# Shaping a nanobody against a fungal PH domain-containing protein

Our target is a PH domain-containing protein from Aspergillaceae, possibly a single domain of it: MLYNALIRTHHITSRKKVSALKRAADTHNCFVLLRSGGCPGIMYVESRDMNSVESWVDVVRNLRYKDFQLVSRPGAIIRDDQPGESKPDRRPQSSDIPTLPHVGLSEVESVKEFGSIMEQRGIWQWWRKGMGYLS

Our starting binder is a nanobody: QVQLVESGGALVQPGGSLRLSCAASGFTVSDYDMRWYRQAPGKEREWVAGMSVIFDFISYEDSVKGRFTISRDDARNTVYLQMNSLKPEDTAVYYCNVLKDGNYWGQGTQVTVSS

Folding the sequences together gives this model.
Amino acid sequence: MLYNALIRTHHITSRKKVSALKRAADTHNCFVLLRSGGCPGIMYVESRDMNSVESWVDVVRNLRYKDFQLVSRPGAIIRDDQPGESKPDRRPQSSDIPTLPHVGLSEVESVKEFGSIMEQRGIWQWWRKGMGYLS
Amino acid sequence: QVQLVESGGALVQPGGSLRLSCAASGFTVSDYDMRWYRQAPGKEREWVAGMSVIFDFISYEDSVKGRFTISRDDARNTVYLQMNSLKPEDTAVYYCNVLKDGNYWGQGTQVTVSS
């Protein structure tokens, strides 16, 4: 079972704070993607353990990013529905299970790149809801 | 010392193909997320393609999906962008990018798609 969370901030530009988040990802065995360098700042965290996601989010809180919002609270990963299904069957098949990410932190400067990664991870609808793009 | 050197940009007719290269030094390309960006005159630089190490997959901007392919050669420490079915709107300077302890960019290579 995988768990994730989504955070917005004003921006992510402090290299010192990003280094702290990278060390925290390693310490708590999290897979982290940041949208840095512009507004808004976006943070995605994922782990096999709920406590790990929560611990990483607590590190973000302590770094006091401007306009911090936990826009999707730590919880079990919510996958996209298949086209044409109103209530998809959640039983996994080996072809439906994504490759597990590596522990660590990556950064992108483009919201389009961030969204493309969320889409390829099968969490596009969850991502759009968290960011408010679904209104 | 991190350095990225792009090459392979040229003038090509619509429908043609080019392969861009990004030779990297000062780090190992397989350890970091590698990206291609492009910038047309008077436009902001835009993301084109990327390889994610953490999430172990490749992603593309919508307008290039199915036409462009990012790849790498670990033995040569080089990243490629294969560009097929080129269109005039692909005309731009193409940049290679890595984000380590900061953003690093190459000098760029000019791609011109014109009759």

Let's look at the site, numbering each chain sequentially rather than by an antibody scheme. The target offers a strand from Gly104 to Val108, a helix bearing Glu113, Ile117 and Gln120, and nearby strand residues including Leu33 and Tyr44. The binder meets the first strand with Asp33 and Arg35 of CDR1, Ile54 of CDR2 and Leu99 of CDR3. Its framework Trp47 lies along the helix, and CDR2 also brings Phe55 and Phe57 to that helix.

Every structure and binding outcome we discuss is a computational prediction, not a measurement. We compare each design with the best so far, which we call the reference.

## Design 1: F57I+I58T+K100I

F57I+I58T+K100I is predicted to strongly favor binding, and becomes the reference. Ile57 covers the target's Ile117 and Gln120 as the phenylalanine did, and Thr58 keeps a backbone hydrogen bond to Gln120. In CDR3, Lys100 only grazed the target's Arg15, and Ile100 has no lasting contact. Elsewhere, the binder's Ile54 gains Leu105 and Ser59 gains Ser116, while Phe55 loses Val32. CDR2 may be seated better, but we cannot credit any single substitution.

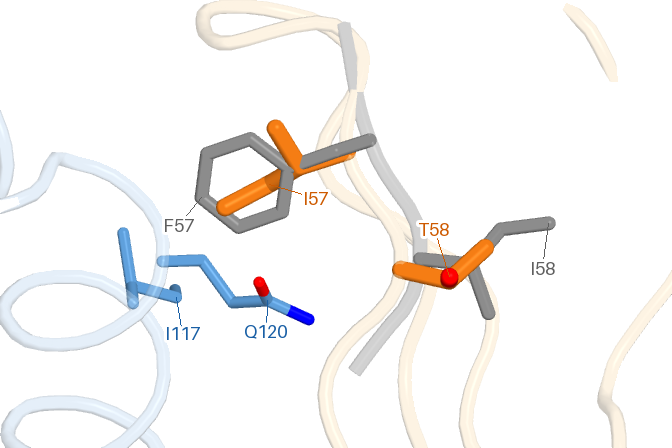
F57I and I58T beside the target's Ile117 and Gln120, with old side chains gray, new ones orange and target residues blue. Each close-up shows one of several predicted models, with close polar atoms joined by dashes; a bond that most other predictions lack is treated as absent in the text.

## Design 2: F55G

Incorporating F55G is expected to reduce affinity sharply, so the reference stands. The binder's Phe55 nestles among the target's Phe31, Leu33, Tyr44, Pro101, Ile117 and Arg121. With glycine, the binder cannot be placed reliably. We have presumably emptied a largely hydrophobic pocket, and perhaps loosened the loop too.

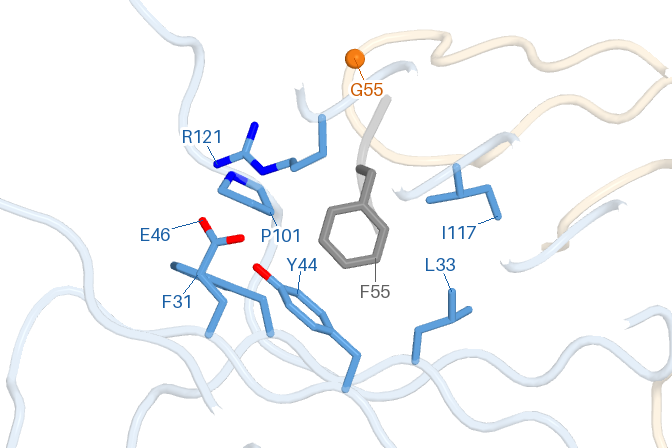
F55G, overlaid on the reference pose, near the target's Phe31, Tyr44 and Ile117.

## Design 3: D33Y+G50H

Our model estimates that D33Y+G50H greatly diminishes binding, and we keep the reference. The binder's Asp33 hydrogen-bonds to the target's Ser106, while Gly50 of CDR2 just brushes Glu113. The variant has no dependable binding geometry. Both substitutions add rings where space may be tight, and either could be responsible.

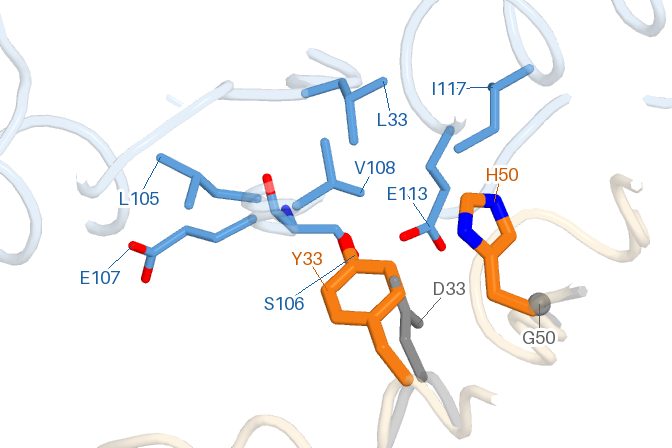
D33Y and G50H, overlaid on the reference pose, near the target's Ser106 and Glu113.

## Design 4: S52L+V53K

For S52L+V53K, the prediction is a large setback, and neither is carried forward. Both CDR2 positions begin at the fringe of contact. Leu52 now presses against the target's Ile117, and Lys53 makes a backbone hydrogen bond to His102. But the binder's Ile54 loses its own backbone bond to His102, Phe55 loses Leu33, and Trp47 loses Ser110. The new contacts seem to displace established ones.

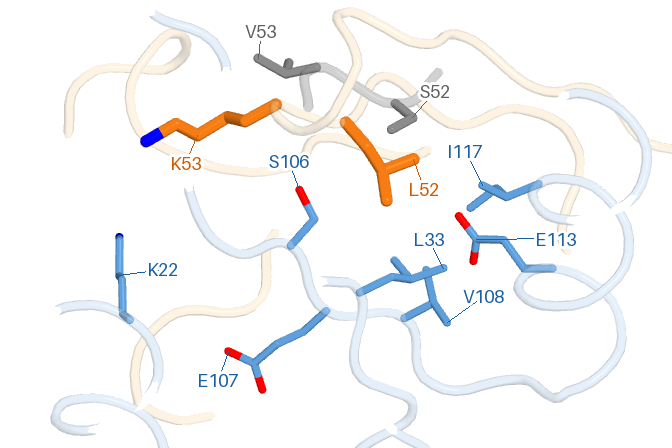
S52L and V53K with the target's Leu33, Ser106 and Ile117.

## Design 5: I57R

I57R is predicted to strongly disfavor binding, leaving the reference unchanged. The binder's Ile57 rests on the target's Ile117 and Gln120, whereas arginine leaves the docking uncertain. A long, charged side chain probably makes a poor cover for Ile117, and the target's nearby Arg121 may repel it.

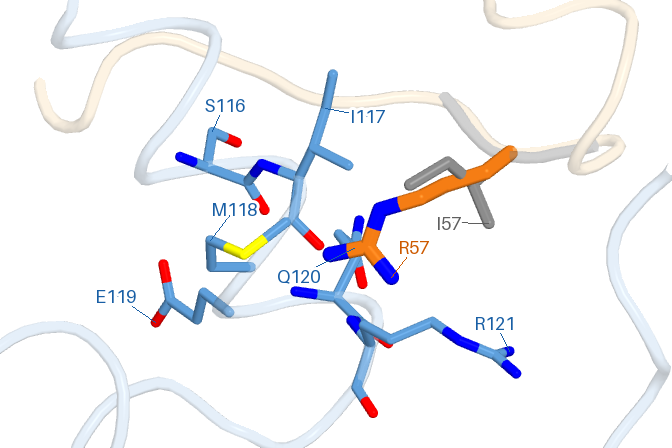
I57R, overlaid on the reference pose, beside the target's Ile117, Gln120 and Arg121.

## Design 6: D33Y+G50S

Incorporating D33Y+G50S should, by our calculations, reduce affinity steeply, so we set it aside. Again we replace the binder's hydrogen-bonding partner for the target's Ser106, and again no reliable complex emerges. Serine at position 50 is much smaller than histidine, so suspicion falls on the shared Tyr33, though position 50 may simply need glycine.

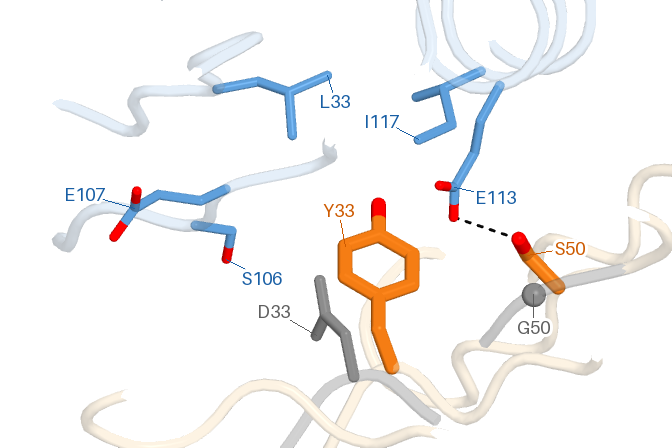
D33Y and G50S near the target's Ser106 and Glu113.

## Design 7: I54E+L99Y

Our model estimates that I54E+L99Y weakens binding substantially, and the reference holds. The binder's Ile54 lies along the target's Gly104, Leu105 and Ser106, with a backbone bond to His102, and Leu99 leans on Glu107. The variant's placement is unresolved. Burying a glutamate against the strand could be costly, as could accommodating the larger tyrosine.

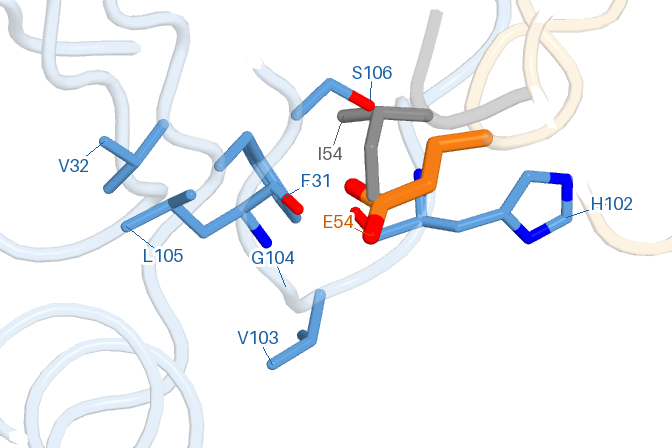
I54E, overlaid on the reference pose, along the target's His102 to Ser106.

## Design 8: V53K+I57L

The prediction for V53K+I57L is an improvement, and this becomes our reference. Lys53, like the valine, only skims the target's His102, and Leu57 keeps the contacts with Ile117 and Gln120. So the contacts do not explain the gain. We do learn that Lys53 can be accommodated, which points to Leu52, or the pairing, as the likelier trouble in design 4.

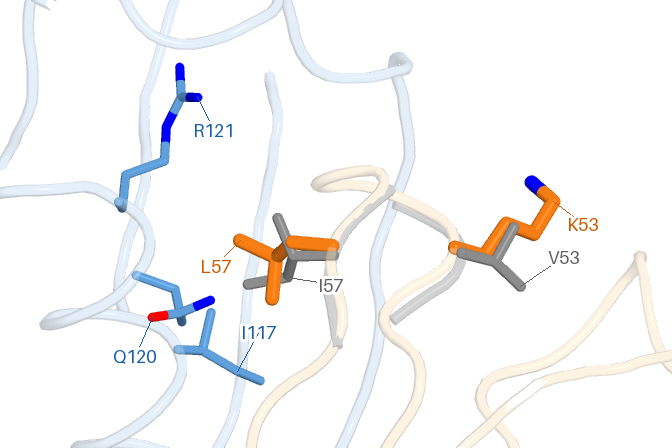
I57L and V53K with the target's Ile117, Gln120 and Arg121.

## Design 9: S52M+L57F+N103S

S52M+L57F+N103S is predicted to disfavor binding, so the reference stays. Met52 settles against the target's Ile117, while Phe57 loses that residue and retains Gln120. In CDR3, Ser103 preserves the asparagine's hydrogen bond to Glu109, and Leu99 gains contact there. Meanwhile the binder's Phe55 loses Tyr44 and Ser59 loses Ser116. As in design 4, a larger residue 52 reaches Ile117 and neighboring contacts slip, which suggests crowding.

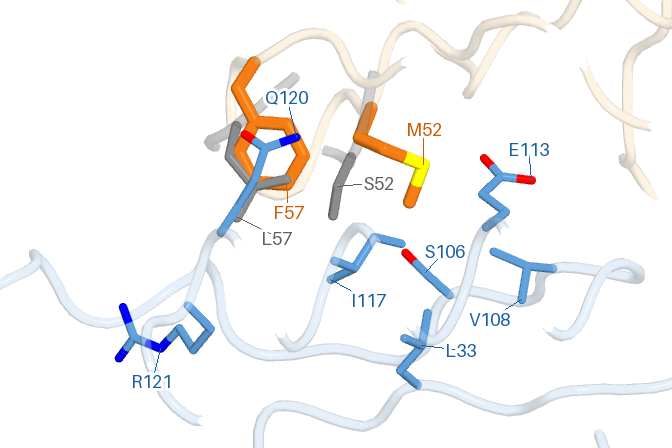
L57F and S52M around the target's Ile117 and Gln120.

## Design 10: L57E+L99V

Incorporating L57E+L99V is expected to cut affinity considerably, and we keep neither. Glu57 still touches the target's Gln120 but gives up Ile117. Val99 retains the contact with Glu107, and the binder's Asn103 adds packing against Glu109. Losing the hydrophobic contact at position 57 is the plausible cost, consistent with I57R, although the valine may contribute.

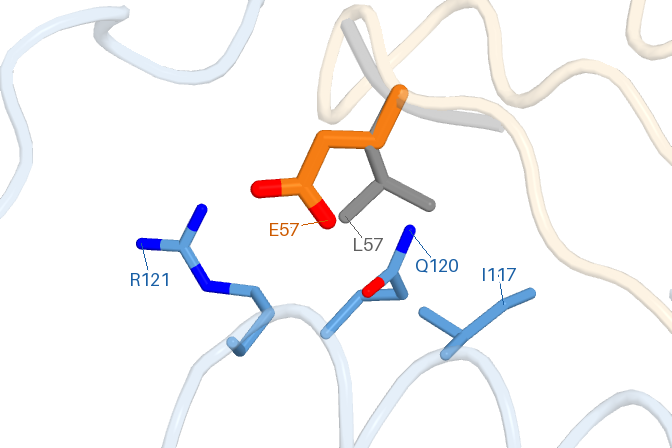
L57E beside the target's Ile117, Gln120 and Arg121.

## Design 11: D33H+K53S+T58N

Our model estimates that D33H+K53S+T58N severely diminishes binding, so the reference remains. The variant finds no trustworthy position on the target. In the reference, Lys53 and Thr58 make only glancing contact with the target's His102 and Gln120, while Asp33 hydrogen-bonds to Ser106. That makes D33H the leading suspect, without isolating it.

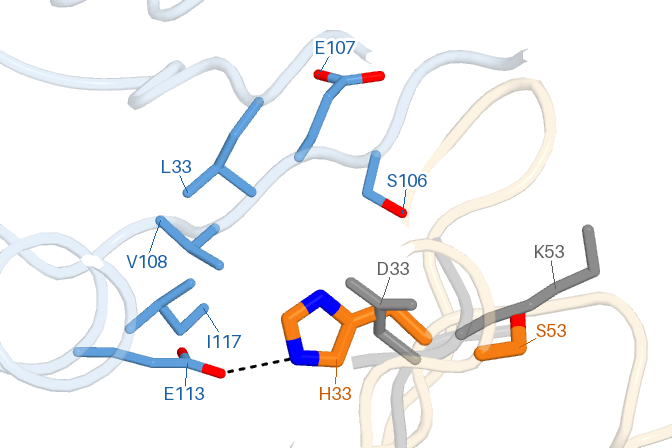
D33H and K53S with the target's Ser106, Glu107 and Glu113.

## Design 12: F55K

For F55K, we predict a major setback and retain the reference. The binder's phenylalanine fills the pocket around the target's Phe31, Tyr44 and Ile117, and with lysine the model cannot settle on a complex. Length apparently cannot replace a flat, nonpolar ring, particularly when it brings a positive charge toward the target's Arg121.

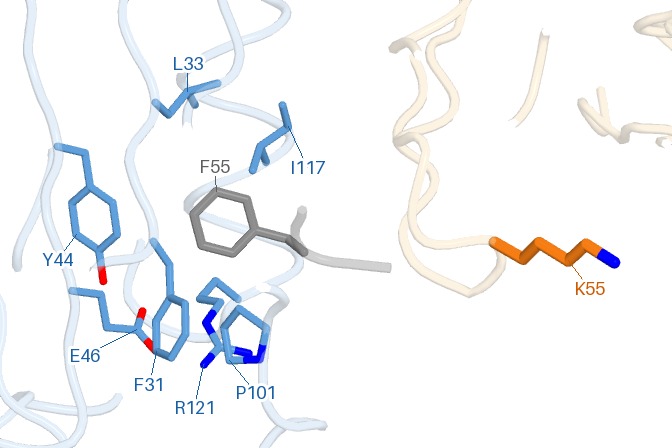
F55K, overlaid on the reference pose, among the target's Phe31, Tyr44, Ile117 and Arg121.

## Design 13: I54R

I54R is predicted to weigh heavily against binding, and is not kept. Yet look at what the arginine does. It preserves the backbone pairing with the target's His102, hydrogen-bonds to the backbone from His102 through Leu105, and bonds to Ser106. It does lack the isoleucine's contact with Phe31. Perhaps those polar bonds cannot repay the cost of stripping water from a charge and losing hydrophobic packing.

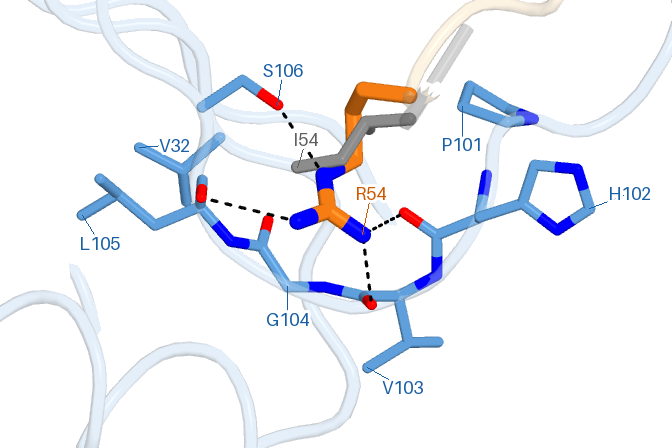
I54R along the target's His102 to Ser106.

## Design 14: N103S

Incorporating N103S is expected to boost affinity, giving us a new reference. Serine hydrogen-bonds to the target's Glu109 just as asparagine did, and the binder's Leu99 now reaches Glu109 too. The shorter side chain may let CDR3 sit closer. This suggests that design 9 suffered from its CDR2 substitutions.

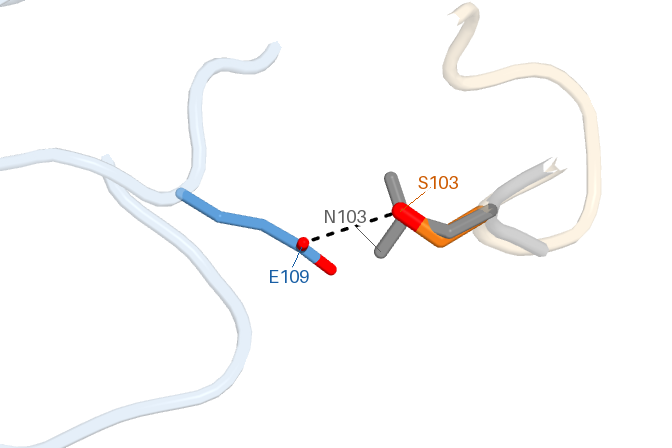
N103S beside the target's Glu109.

## Design 15: F55T

Our model estimates that F55T markedly diminishes binding, so phenylalanine stays. Its ring contacts the target's Phe31, Tyr44, Ile117 and Arg121, whereas threonine merely brushes Ile117 and Gln120. The binder's Ile54 also loses its backbone bond to His102, and Leu57 loses Ile117. We infer that Phe55 holds the surrounding loop in place.

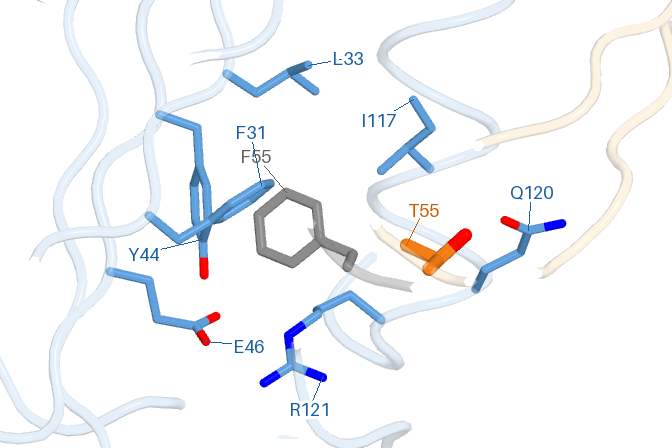
F55T among the target's Phe31, Tyr44, Ile117 and Gln120.

## Design 16: L57F+S103N

The predicted result for L57F+S103N is a large setback, and the reference is unchanged. Both positions return to their starting residues and keep their partners: the target's Ile117 and Gln120 for Phe57, and Glu109 for Asn103. However, the binder's Phe55 loses Phe31 and Leu99 loses Glu109. Undoing N103S probably accounts for some of the drop, and the bulkier Phe57 may nudge Phe55.

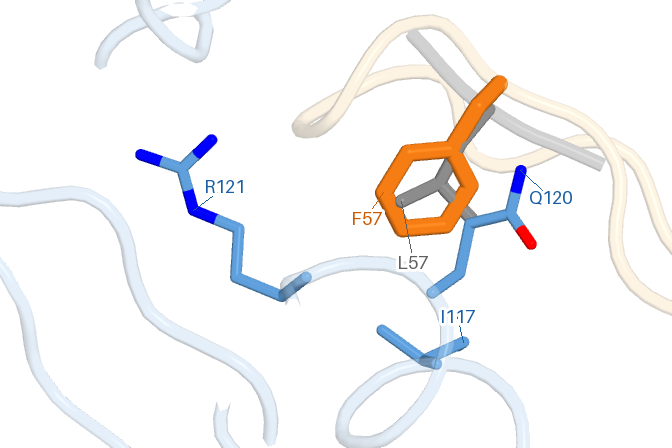
L57F beside the target's Ile117, Gln120 and Arg121.

## Design 17: D33L+L99H+S103M

D33L+L99H+S103M is predicted to disfavor binding strongly, and we discard it. No convincing arrangement with the target emerges. Leu33 and Met103 cannot make the side-chain hydrogen bonds that held the target's Ser106 and Glu109, and His99 replaces a leucine lying across Glu107, Val108 and Glu109. This design alone cannot apportion the loss.

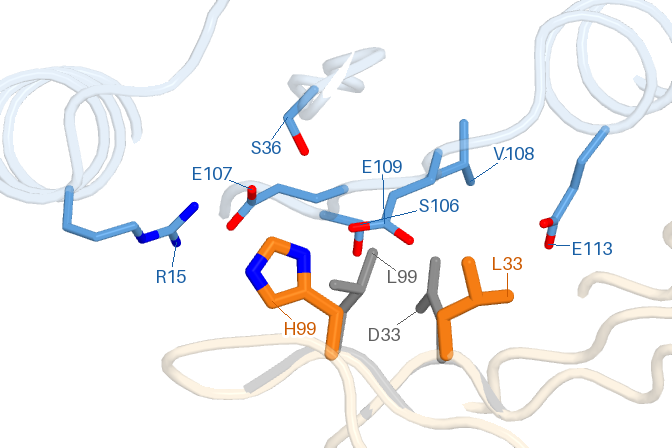
L99H and D33L, overlaid on the reference pose, near the target's Ser106 to Glu109.

## Design 18: L99H

Incorporating L99H is expected to leave affinity about the same, so we stay with leucine. Histidine keeps contact with the target's Glu107 and Glu109 while losing Val108. This position appears to have some latitude, which suggests that design 17 suffered mainly from D33L, S103M or both.

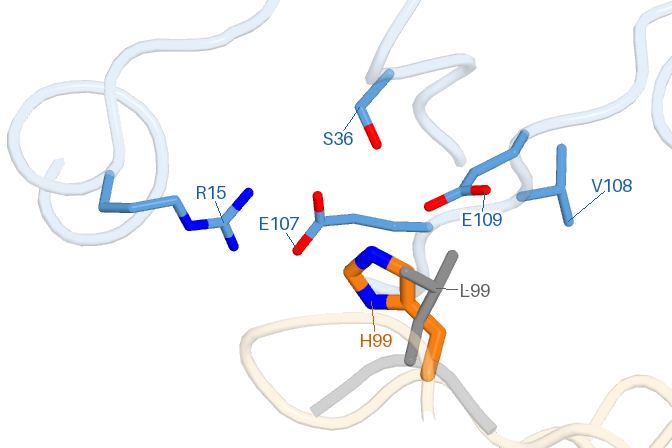
L99H beside the target's Glu107, Val108 and Glu109.

## The resulting binder

The best overall is design 14, which carries V53K+F57L+I58T+K100I+N103S. It is predicted to bind far better than the starting nanobody, with a confidently modelled interface.

Here is its sequence: QVQLVESGGALVQPGGSLRLSCAASGFTVSDYDMRWYRQAPGKEREWVAGMSKIFDLTSYEDSVKGRFTISRDDARNTVYLQMNSLKPEDTAVYYCNVLIDGSYWGQGTQVTVSS

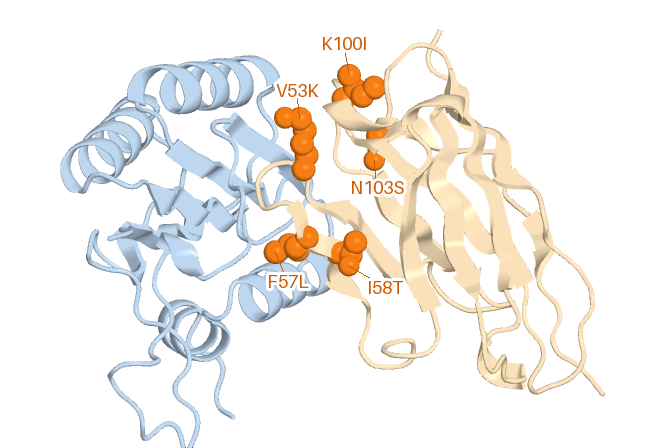
The whole complex, with the target pale blue, the binder pale orange and side chains that differ from the start as orange spheres.

## What this target wants

The predictions favor a hydrophobic core in the binder's CDR2. Phe55 fills the pocket formed by the target's Phe31, Tyr44, Ile117 and Arg121, and glycine, lysine and threonine all fall far short there. Ile54 lies against the strand, and a medium aliphatic side chain at 57, leucine or isoleucine, covers Ile117 and Gln120.

Around that core, the predictions favor small polar partners: the binder's Asp33 for the target's Ser106, and Ser103 for Glu109. Every design replacing Asp33 fares badly, though always alongside other substitutions. Position 99 accepts leucine or histidine.

The binder's Arg35 forms a salt bridge with the target's Glu113, Trp47 lies along the helix, and Lys65 pairs with Glu119, although the like-charged Asp62 sits close by. These positions remain untested.

Finally, the predictions argue against charge at binder positions 54, 55 and 57 and, more tentatively, against extra bulk at 50 and 52. On this surface, they favor preserving the fit of CDR2 over collecting additional contacts.